Designing an antibody against a phage-related protein

The target is a phage-related protein from Xanthomonadales, possibly one domain of it. The site is largely helical, with a loop between its helical stretches. The binder is an antibody Fv.

Target sequence: MTRESGLNDVHIDHIFAIELALEGLLPLLIDASPKRNEAIALLQTWAELETSKYEEIQLGELANTVLKRVHSMR

Starting Fv: VH: QVHLVQSGSELKKPGASVKVSCKASGYAVSALRVKWVRQAPGQGLEWMGWIINFEGLTAYAQGFTGRFVFSLDTSVDTAFLEISSLKTEDTGIYYCATVLFVEDPENPGRNARLYVWGRGTLVTVSS VL: QSVLTQPPSASGTPGQSVNISCSGSSSNIGDNYVYWYQQLPGTAPKLLIYRNNERPSGVPDRFSGSKSDTSASLAISGLRSEDEADYYCATGVDGDNHWLFGGGTKLTVL

Backbone model:
């Protein structure tokens, strides 16, 4: 995470806003969803994604963060 | 305290079918990615693939795309592996497994990866 | 058809260290995380190492893992008789979200 870099404000602002929105809202929406368990199964699949591709690494890291928060709400 | 409880041994003749069950307890099977692993007698481990409840999403390893079918029944929290047109080469132990990314029950606020394997189901296919 | 190669056997004496190797390629070991499984006689496999060098809760620190671009190694220090088991390396396959297992190494503790 580049939250301490401070100098590339346009990219940092957009990335943080997107990440904050996803990490904050997805757990709430998933927990309230009638598809909660299906969403959890998909997130666990992404969290196990074990590849060197940057986009897949980022998906896995986001999935792990969302899973942590969904589980902590219960 | 999540467990995968597998059905008992099966003895079958070539050409028959078998359906191995893997019941999840302590967690809903609809929230799991259930993986299947085969081990022929005296041999190593072999990935077969996996299934999740999301839109029927499955993946089958090379060599398992034909006679092998994964399914889930969320009403009884059970994953199934069905093998049709059994061959003697299908003899082996079939394991189900999963991983959970959950909060550490002993240390709230920290992540834990809970790796769970069933005990295995022996399927013997002989004339 | 494993593309991950392990020695069929390894041995050591109690208290010593042993390394079990796992040879592959950049496209499997280099590009993906490596996992190690222990299988005691008559039991289901148990994960010892995930993501190259991390241990699940309950696995003692005498088990450690490492990798290079084309190979991985499981190190077991302070060998004990209960370490006698089969050991498998595993890695994901890019694009398939599947795992490959090595052929396994039978460790004997003498």
């Amino acid at each position: 995470m580049t939250r301490e870099s401070g100098l590339n404000d346009v990219h940092i602002d957009h990335i943080f806003a997107i990440e904050l929105a996803l990490e904050g809202l997805l757990p709430l929406l998933i927990d309230a969803s009638p598809k909660r368990n299906e969403a959890i199964a998909l997130l666990q699949t992404w969290a196990e994604l074990e590849t060197s591709k940057y986009e897949e690494i980022q998906l896995g890291e986001l999935a792990n963060t969302v899973l942590k928060r969904v589980h902590s709400m219960r | 305290q999540v467990h995968l409880v597998q059905s008992g041994s099966e003895l079958k003749k070539p050409g028959a079918s078998v359906k191995v069950s893997c019941k999840a307890s302590g967690y809903a099977v609809s929230a799991l990615r259930v993986k299947w692993v085969r081990q022929a007698p005296g041999q190593g481990l072999e990935w077969m693939g996996w299934i999740i409840n999301f839109e029927g999403l499955t993946a089958y390893a090379q060599g398992f795309t034909g006679r092998f079918v994964f399914s889930l029944d969320t009403s009884v929290d059970t994953a199934f592996l069905e093998i049709s047109s059994l061959k003697t080469e299908d003899t082996g132990i079939y394991y189900c497994a999963t991983v959970l990314f959950v909060e550490d029950p002993e240390n709230p606020g920290r992540n834990a990866r809970l790796y769970v394997w069933g005990r295995g189901t022996l399927v013997t296919v002989s004339s | 058809q494993s593309v991950l190669t392990q020695p069929p056997s390894a041995s050591g004496t109690p208290g010593q260290s042993v390394n079990i190797s796992c040879s592959g390629s950049s496209s499997n070991i280099g590009d993906n995380y490596v996992y190690w499984y222990q299988q005691l006689p008559g039991t289901a496999p148990k994960l010892l190492i995930y993501r190259n060098n991390e241990r699940p809760s309950g696995v003692p620190d005498r088990f450690s893992g490492s990798k290079s671009d084309t190979s991985a190694s499981l190190a077991i220090s302070g060998l004990r008789s209960e370490d006698e088991a089969d050991y498998y390396c595993a890695t994901g396959v890019d694009g398939d979200n599947h795992w490959l297992f090595g052929g396994g190494t039978k460790l004997t503790v003498l």

Binder residues carry H: or L: for the heavy or light chain, numbered sequentially along each, and unprefixed residues belong to the target. Initially the heavy chain meets the helical surface around Asn37 to Glu48 and Leu67 to His71, while the light chain meets the loop at Glu50 and Ser52. All structures and binding effects here are computed, not measured. Each mutant is built from and compared with the incumbent, the best design so far.

1. L:Asp31Glu + L:Asp96Arg is expected to enhance affinity. In CDR-L1, the glutamate keeps the aspartate's backbone hydrogen bonds with Ser52 and adds one involving Thr51. Neither residue at L:96, in CDR-L3, makes a steady contact in this comparison. A closer fit to the loop may explain the gain, but neither mutation is isolated. This mutant becomes the incumbent.

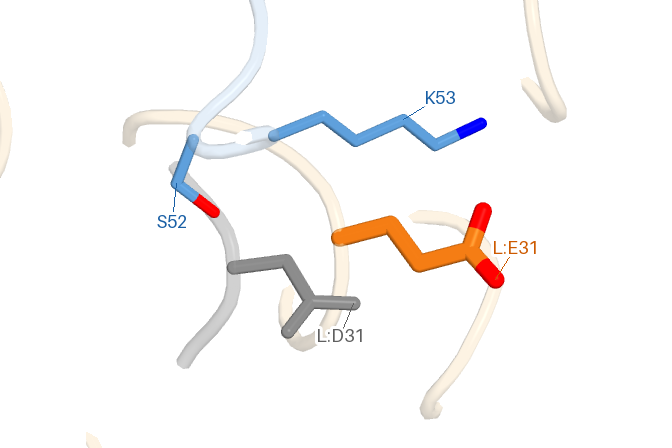
L:Asp31Glu beside Ser52 and Lys53, with the old side chain gray, the new one orange and target residues blue. Each close-up shows one of several predicted models, with close polar atoms joined by dashes; the description keeps to bonds found in a majority of the models.

2. With H:Phe54Val + H:Asn111Leu, predicted affinity rises. The smaller valine in CDR-H2 still touches Glu38 and Leu42, and neighboring H:Asn53 gains a hydrogen bond to Glu38. In CDR-H3, leucine gives up asparagine's hydrogen bonds to Asn64 and lies against Leu67 as well as Lys68. That leucine and the lysine's carbon chain plausibly suit a nonpolar partner. Both mutations are carried forward.

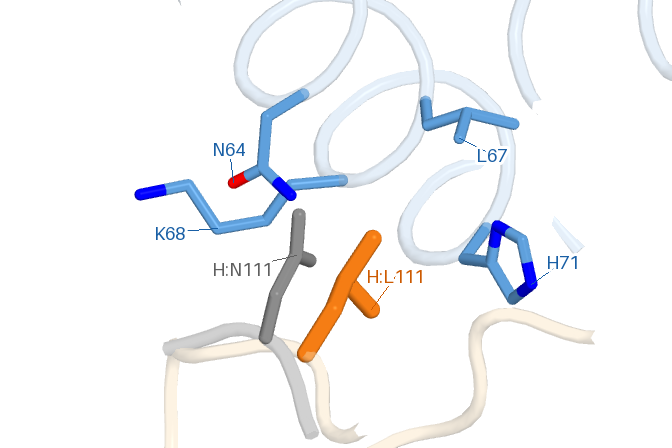
H:Asn111Leu with Asn64, Leu67, Lys68 and His71.

3. H:Ala31Arg + L:Gly92Lys leaves predicted affinity about level. The CDR-H1 arginine preserves alanine's contacts with Asn37, Ile40 and Gln44 and adds a hydrogen bond to Asn37, but it brings positive charge near Arg36. These effects may cancel. L:92 only grazes Glu50 as either residue. The incumbent stays.

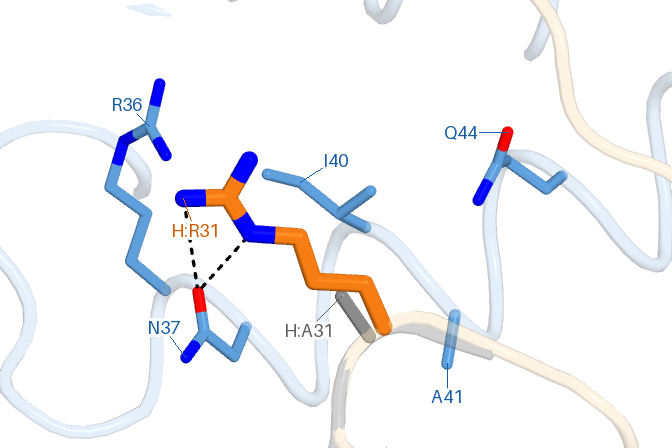
H:Ala31Arg among Arg36, Asn37, Ile40 and Gln44.

4. H:Phe101Val + L:Arg96Asp brings a large predicted loss. The CDR-H3 phenylalanine spans Gln44, Ala47, Glu48 and Leu67; valine keeps the backbone hydrogen bonds to Gln44 and His71 but packs only against Leu67. L:Arg96, which in the current incumbent rests on Trp46 and pairs with Glu56, gives way to an aspartate with no lasting contact. Losing the ring's broad coverage is a likely cause, although the two changes are not separated.

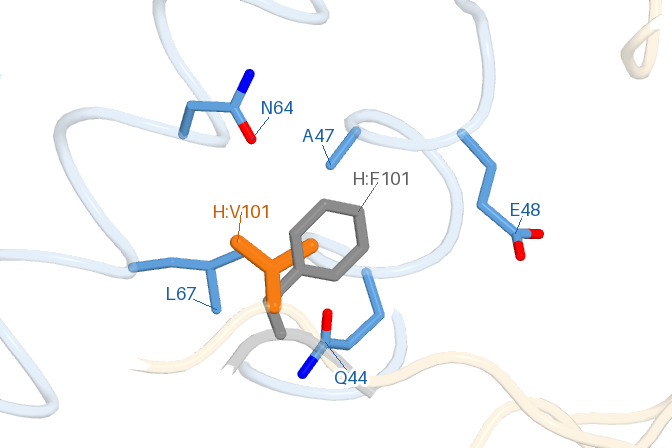
H:Phe101Val with Gln44, Ala47, Glu48 and Leu67.

5. H:Leu57Asp + H:Arg113Ile is expected to make little difference. Aspartate in CDR-H2 nearly loses leucine's contact with Leu42, and isoleucine in CDR-H3 drops arginine's hydrogen bonds to the backbone of Ala47 and Glu48. New packing by H:Ile52 on Ala41 and Leu42, and by H:Glu103 on His71, may compensate. Neither mutation is kept.

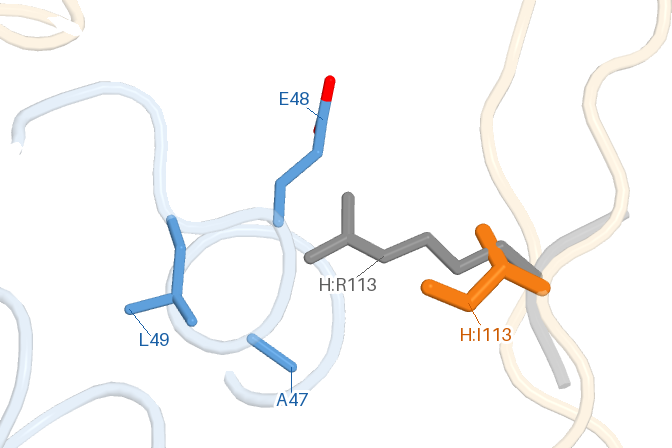
H:Arg113Ile near Ala47, Glu48 and Leu49.

6. Predicted affinity falls sharply with H:Lys35Asn + L:Tyr33Leu. The CDR-H1 lysine forms salt bridges with Glu48 and Glu50, which neutral asparagine cannot replace. The CDR-L1 tyrosine lies along the loop from Leu49 to Ser52, whereas leucine touches only Glu50. H:Arg33 also loses its bridge to Glu50. Both weaker charge pairing and reduced loop coverage could contribute.

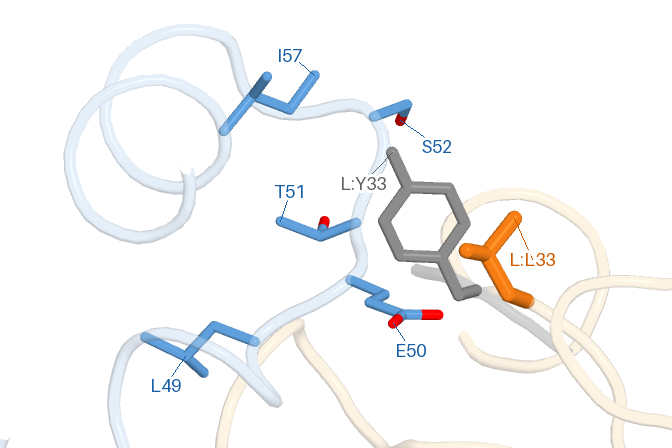
L:Tyr33Leu against the loop from Leu49 to Ser52.

7. H:Leu111Gly is expected to hurt. Without a side chain, the position loses Leu67 and scarcely reaches Lys68, and nearby H:Arg113 loosens its hold on Glu48. This single mutation shows that leucine is favored over glycine here, probably for its nonpolar packing, though glycine may also make the loop more flexible.

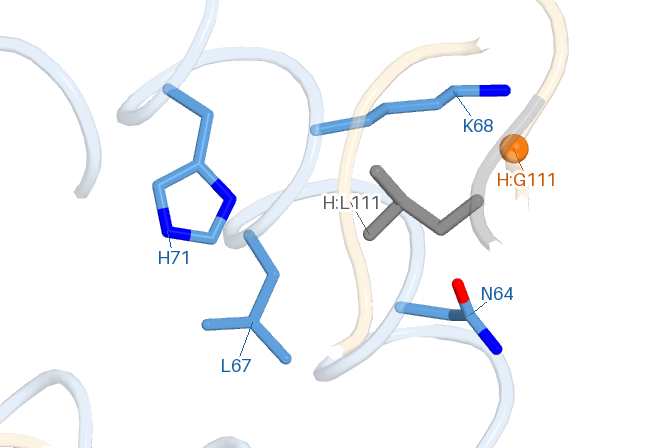
H:Leu111Gly facing Asn64, Leu67, Lys68 and His71.

8. For H:Val99Leu + L:Arg96Glu, predicted affinity is essentially unchanged. Leucine in CDR-H3 sits against Glu48 as valine does. Glutamate at L:96 forfeits the contacts with Trp46 and Glu56, so these appear dispensable, unless the leucine offsets their loss. This hints that H:Phe101Val is the costlier change in mutant 4. The incumbent stands.

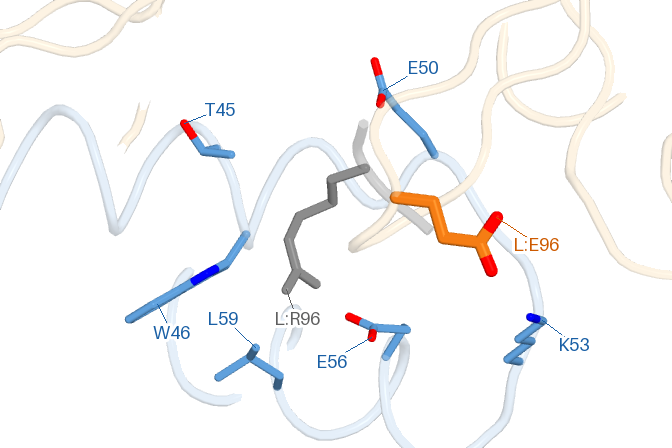
L:Arg96Glu with Trp46, Glu50, Lys53 and Glu56.

9. H:Val99Ile + L:Arg96Glu is expected to reduce affinity. L:96 again loses its contacts, and isoleucine still meets Glu48, but H:Arg113 no longer packs on that residue. Only H:99 distinguishes this mutant from the previous one, so leucine seems to fit better than isoleucine in this background. The contacts do not fully explain why.

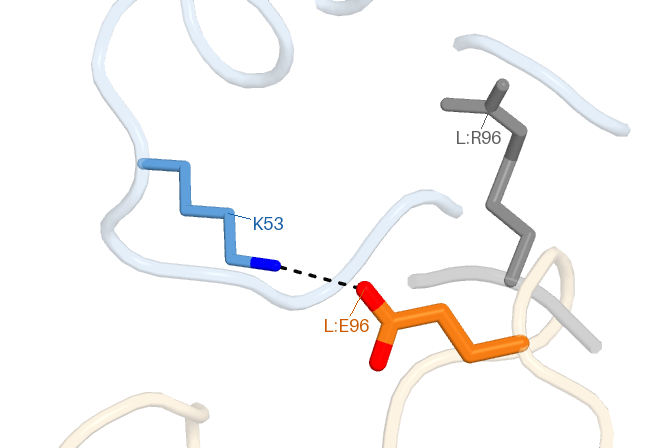
L:Arg96Glu near Lys53, with the old binder laid onto the new pose.

10. H:Arg110Glu gives a predicted gain. The CDR-H3 arginine makes only glancing contact with Lys68, a like charge, while glutamate forms a salt bridge with it. Elsewhere, L:Glu31 gains a bridge to Lys53, and H:Gly109 loses its backbone hydrogen bond to Lys68. Turning repulsion into attraction is the simplest explanation. This mutant is the new incumbent.

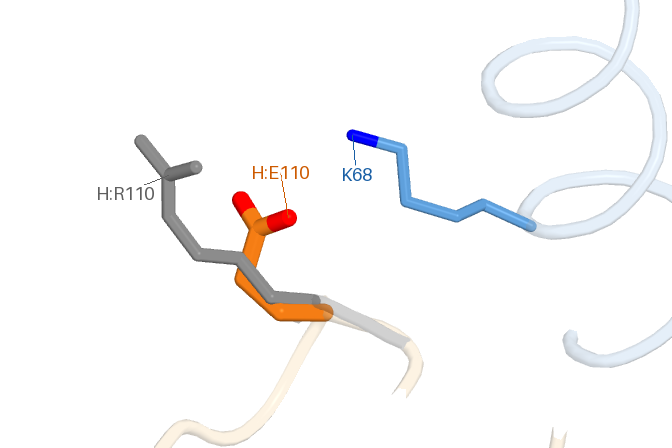
H:Arg110Glu beside Lys68.

11. H:Ser30Met + L:Asn32Thr is expected to hurt severely. In the incumbent, the CDR-H1 serine hydrogen-bonds to Asn37 and the CDR-L1 asparagine to Thr51. Methionine lacks the hydroxyl, and threonine has a shorter reach than asparagine. Either could matter, but the mutant yields no reliable model of the complex, so its contacts are unknown.

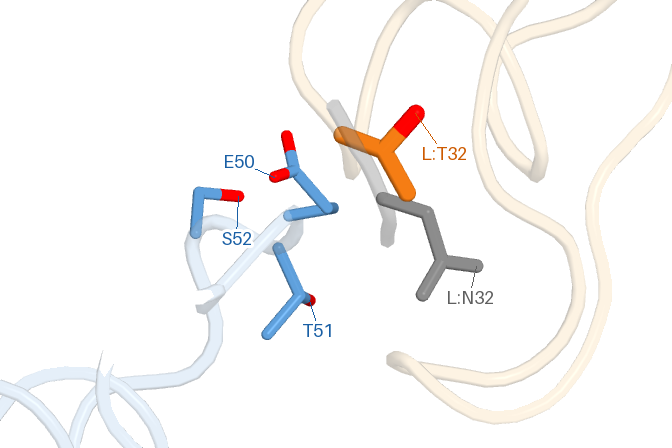
L:Asn32Thr with Glu50, Thr51 and Ser52.

12. A steep predicted loss follows H:Leu32Tyr + L:Arg51Ile. The CDR-H1 leucine only brushes Ala41 and Gln44, as the CDR-L2 arginine does Leu49. The mutant cannot be placed on the target with confidence, and such slight original contacts do not explain the result.

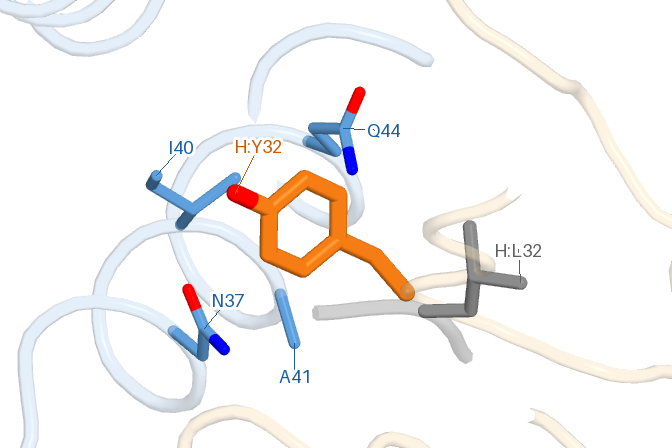
H:Leu32Tyr near Asn37, Ile40, Ala41 and Gln44, with the mutant laid onto the earlier design's pose.

13. With H:Leu32Arg alone, predicted affinity drops far below the incumbent's, again without a trustworthy binding pose. The position therefore matters despite its marginal contact with the target. Leucine may support the shape of CDR-H1 or fill a space unsuited to larger, more polar residues, which would also fit the tyrosine result.

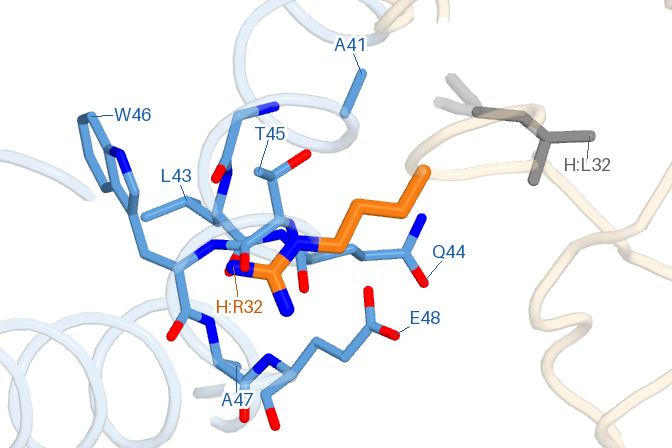
H:Leu32Arg beside the stretch from Ala41 to Glu48, with the mutant laid onto the earlier design's pose.

14. H:Ser30His + H:Phe101Tyr is expected to reduce affinity greatly, and its placement is too uncertain to assign contacts. Histidine replaces the small hydrogen-bonding partner of Asn37, while tyrosine adds a hydroxyl to the ring covering Gln44, Ala47, Glu48 and Leu67. Crowding is possible at either place. Both mutants that enlarge H:Ser30 fare badly, but each carries a second mutation.

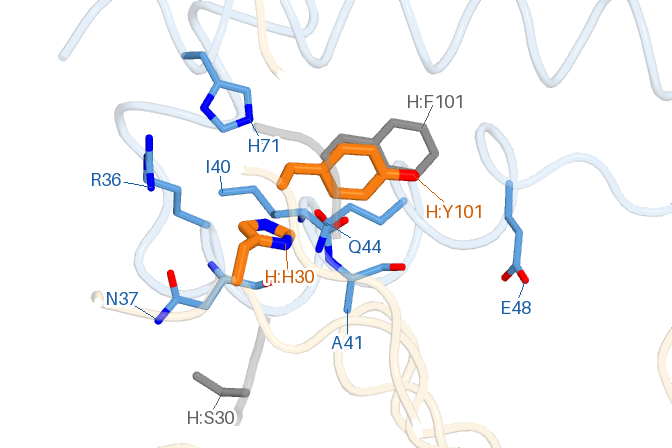
H:Ser30His + H:Phe101Tyr near Asn37, Gln44, Glu48 and His71, with the mutant laid onto the earlier design's pose.

15. L:Tyr33Lys + L:Asn97Ser produces a predicted loss. Lysine retains the backbone hydrogen bond and packing with Glu50 but loses tyrosine's contacts with Leu49, Thr51 and Ser52. Glu50 also changes salt-bridge partners, from H:Arg33 and H:Lys35 to H:Arg113 and L:Arg51. Neither residue at L:97, in CDR-L3, holds a steady contact, so the missing ring is the likelier cause, consistent with mutant 6.

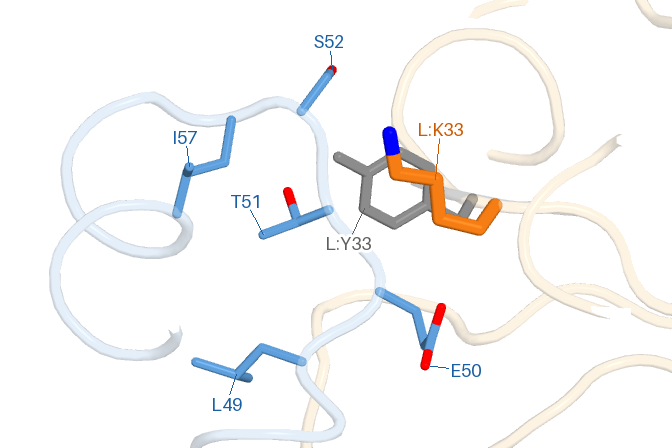
L:Tyr33Lys alongside Leu49, Glu50, Thr51 and Ser52.

The best design overall is mutant 10, carrying H:Phe54Val + H:Asn111Leu + H:Arg110Glu + L:Asp31Glu + L:Asp96Arg. Its predicted affinity is far above that of the starting Fv, with moderate confidence in the modelled interface.

Final Fv: VH: QVHLVQSGSELKKPGASVKVSCKASGYAVSALRVKWVRQAPGQGLEWMGWIINVEGLTAYAQGFTGRFVFSLDTSVDTAFLEISSLKTEDTGIYYCATVLFVEDPENPGELARLYVWGRGTLVTVSS VL: QSVLTQPPSASGTPGQSVNISCSGSSSNIGENYVYWYQQLPGTAPKLLIYRNNERPSGVPDRFSGSKSDTSASLAISGLRSEDEADYYCATGVDGRNHWLFGGGTKLTVL

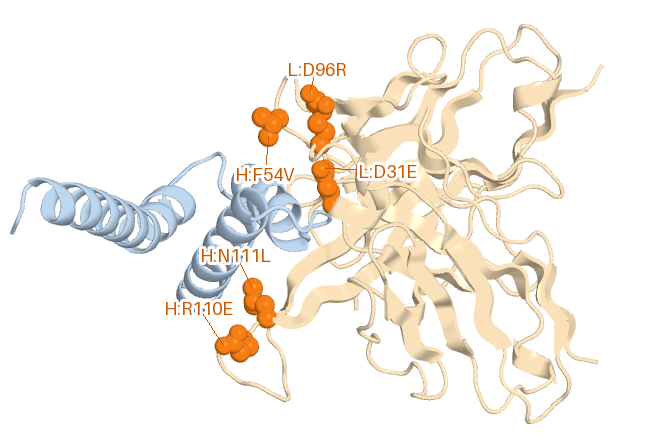
The final complex, with the target pale blue, the binder pale orange and side chains that differ from the start as orange spheres.

The predictions favor a binder that answers the target's charges: positive H:Arg33 and H:Lys35 for Glu48 and Glu50, an acid at H:110 for Lys68, and possibly another at L:31 for Lys53. They also favor broad packing, with phenylalanine at H:101 across Gln44 to Leu67, tyrosine at L:33 along the loop, and leucine at H:111 against Leu67 and Lys68. The clearest evidence, from single mutations, supports H:Glu110, H:Leu111 and H:Leu32; the other preferences rest on paired mutations or modelled contacts.

The same predictions argue against a large polar residue at H:32, glycine at H:111 and positive charge at H:110. More tentatively, they discourage replacing either aromatic ring, neutralizing H:Lys35, or disturbing the small polar residues H:Ser30 and L:Asn32 that meet Asn37 and Thr51.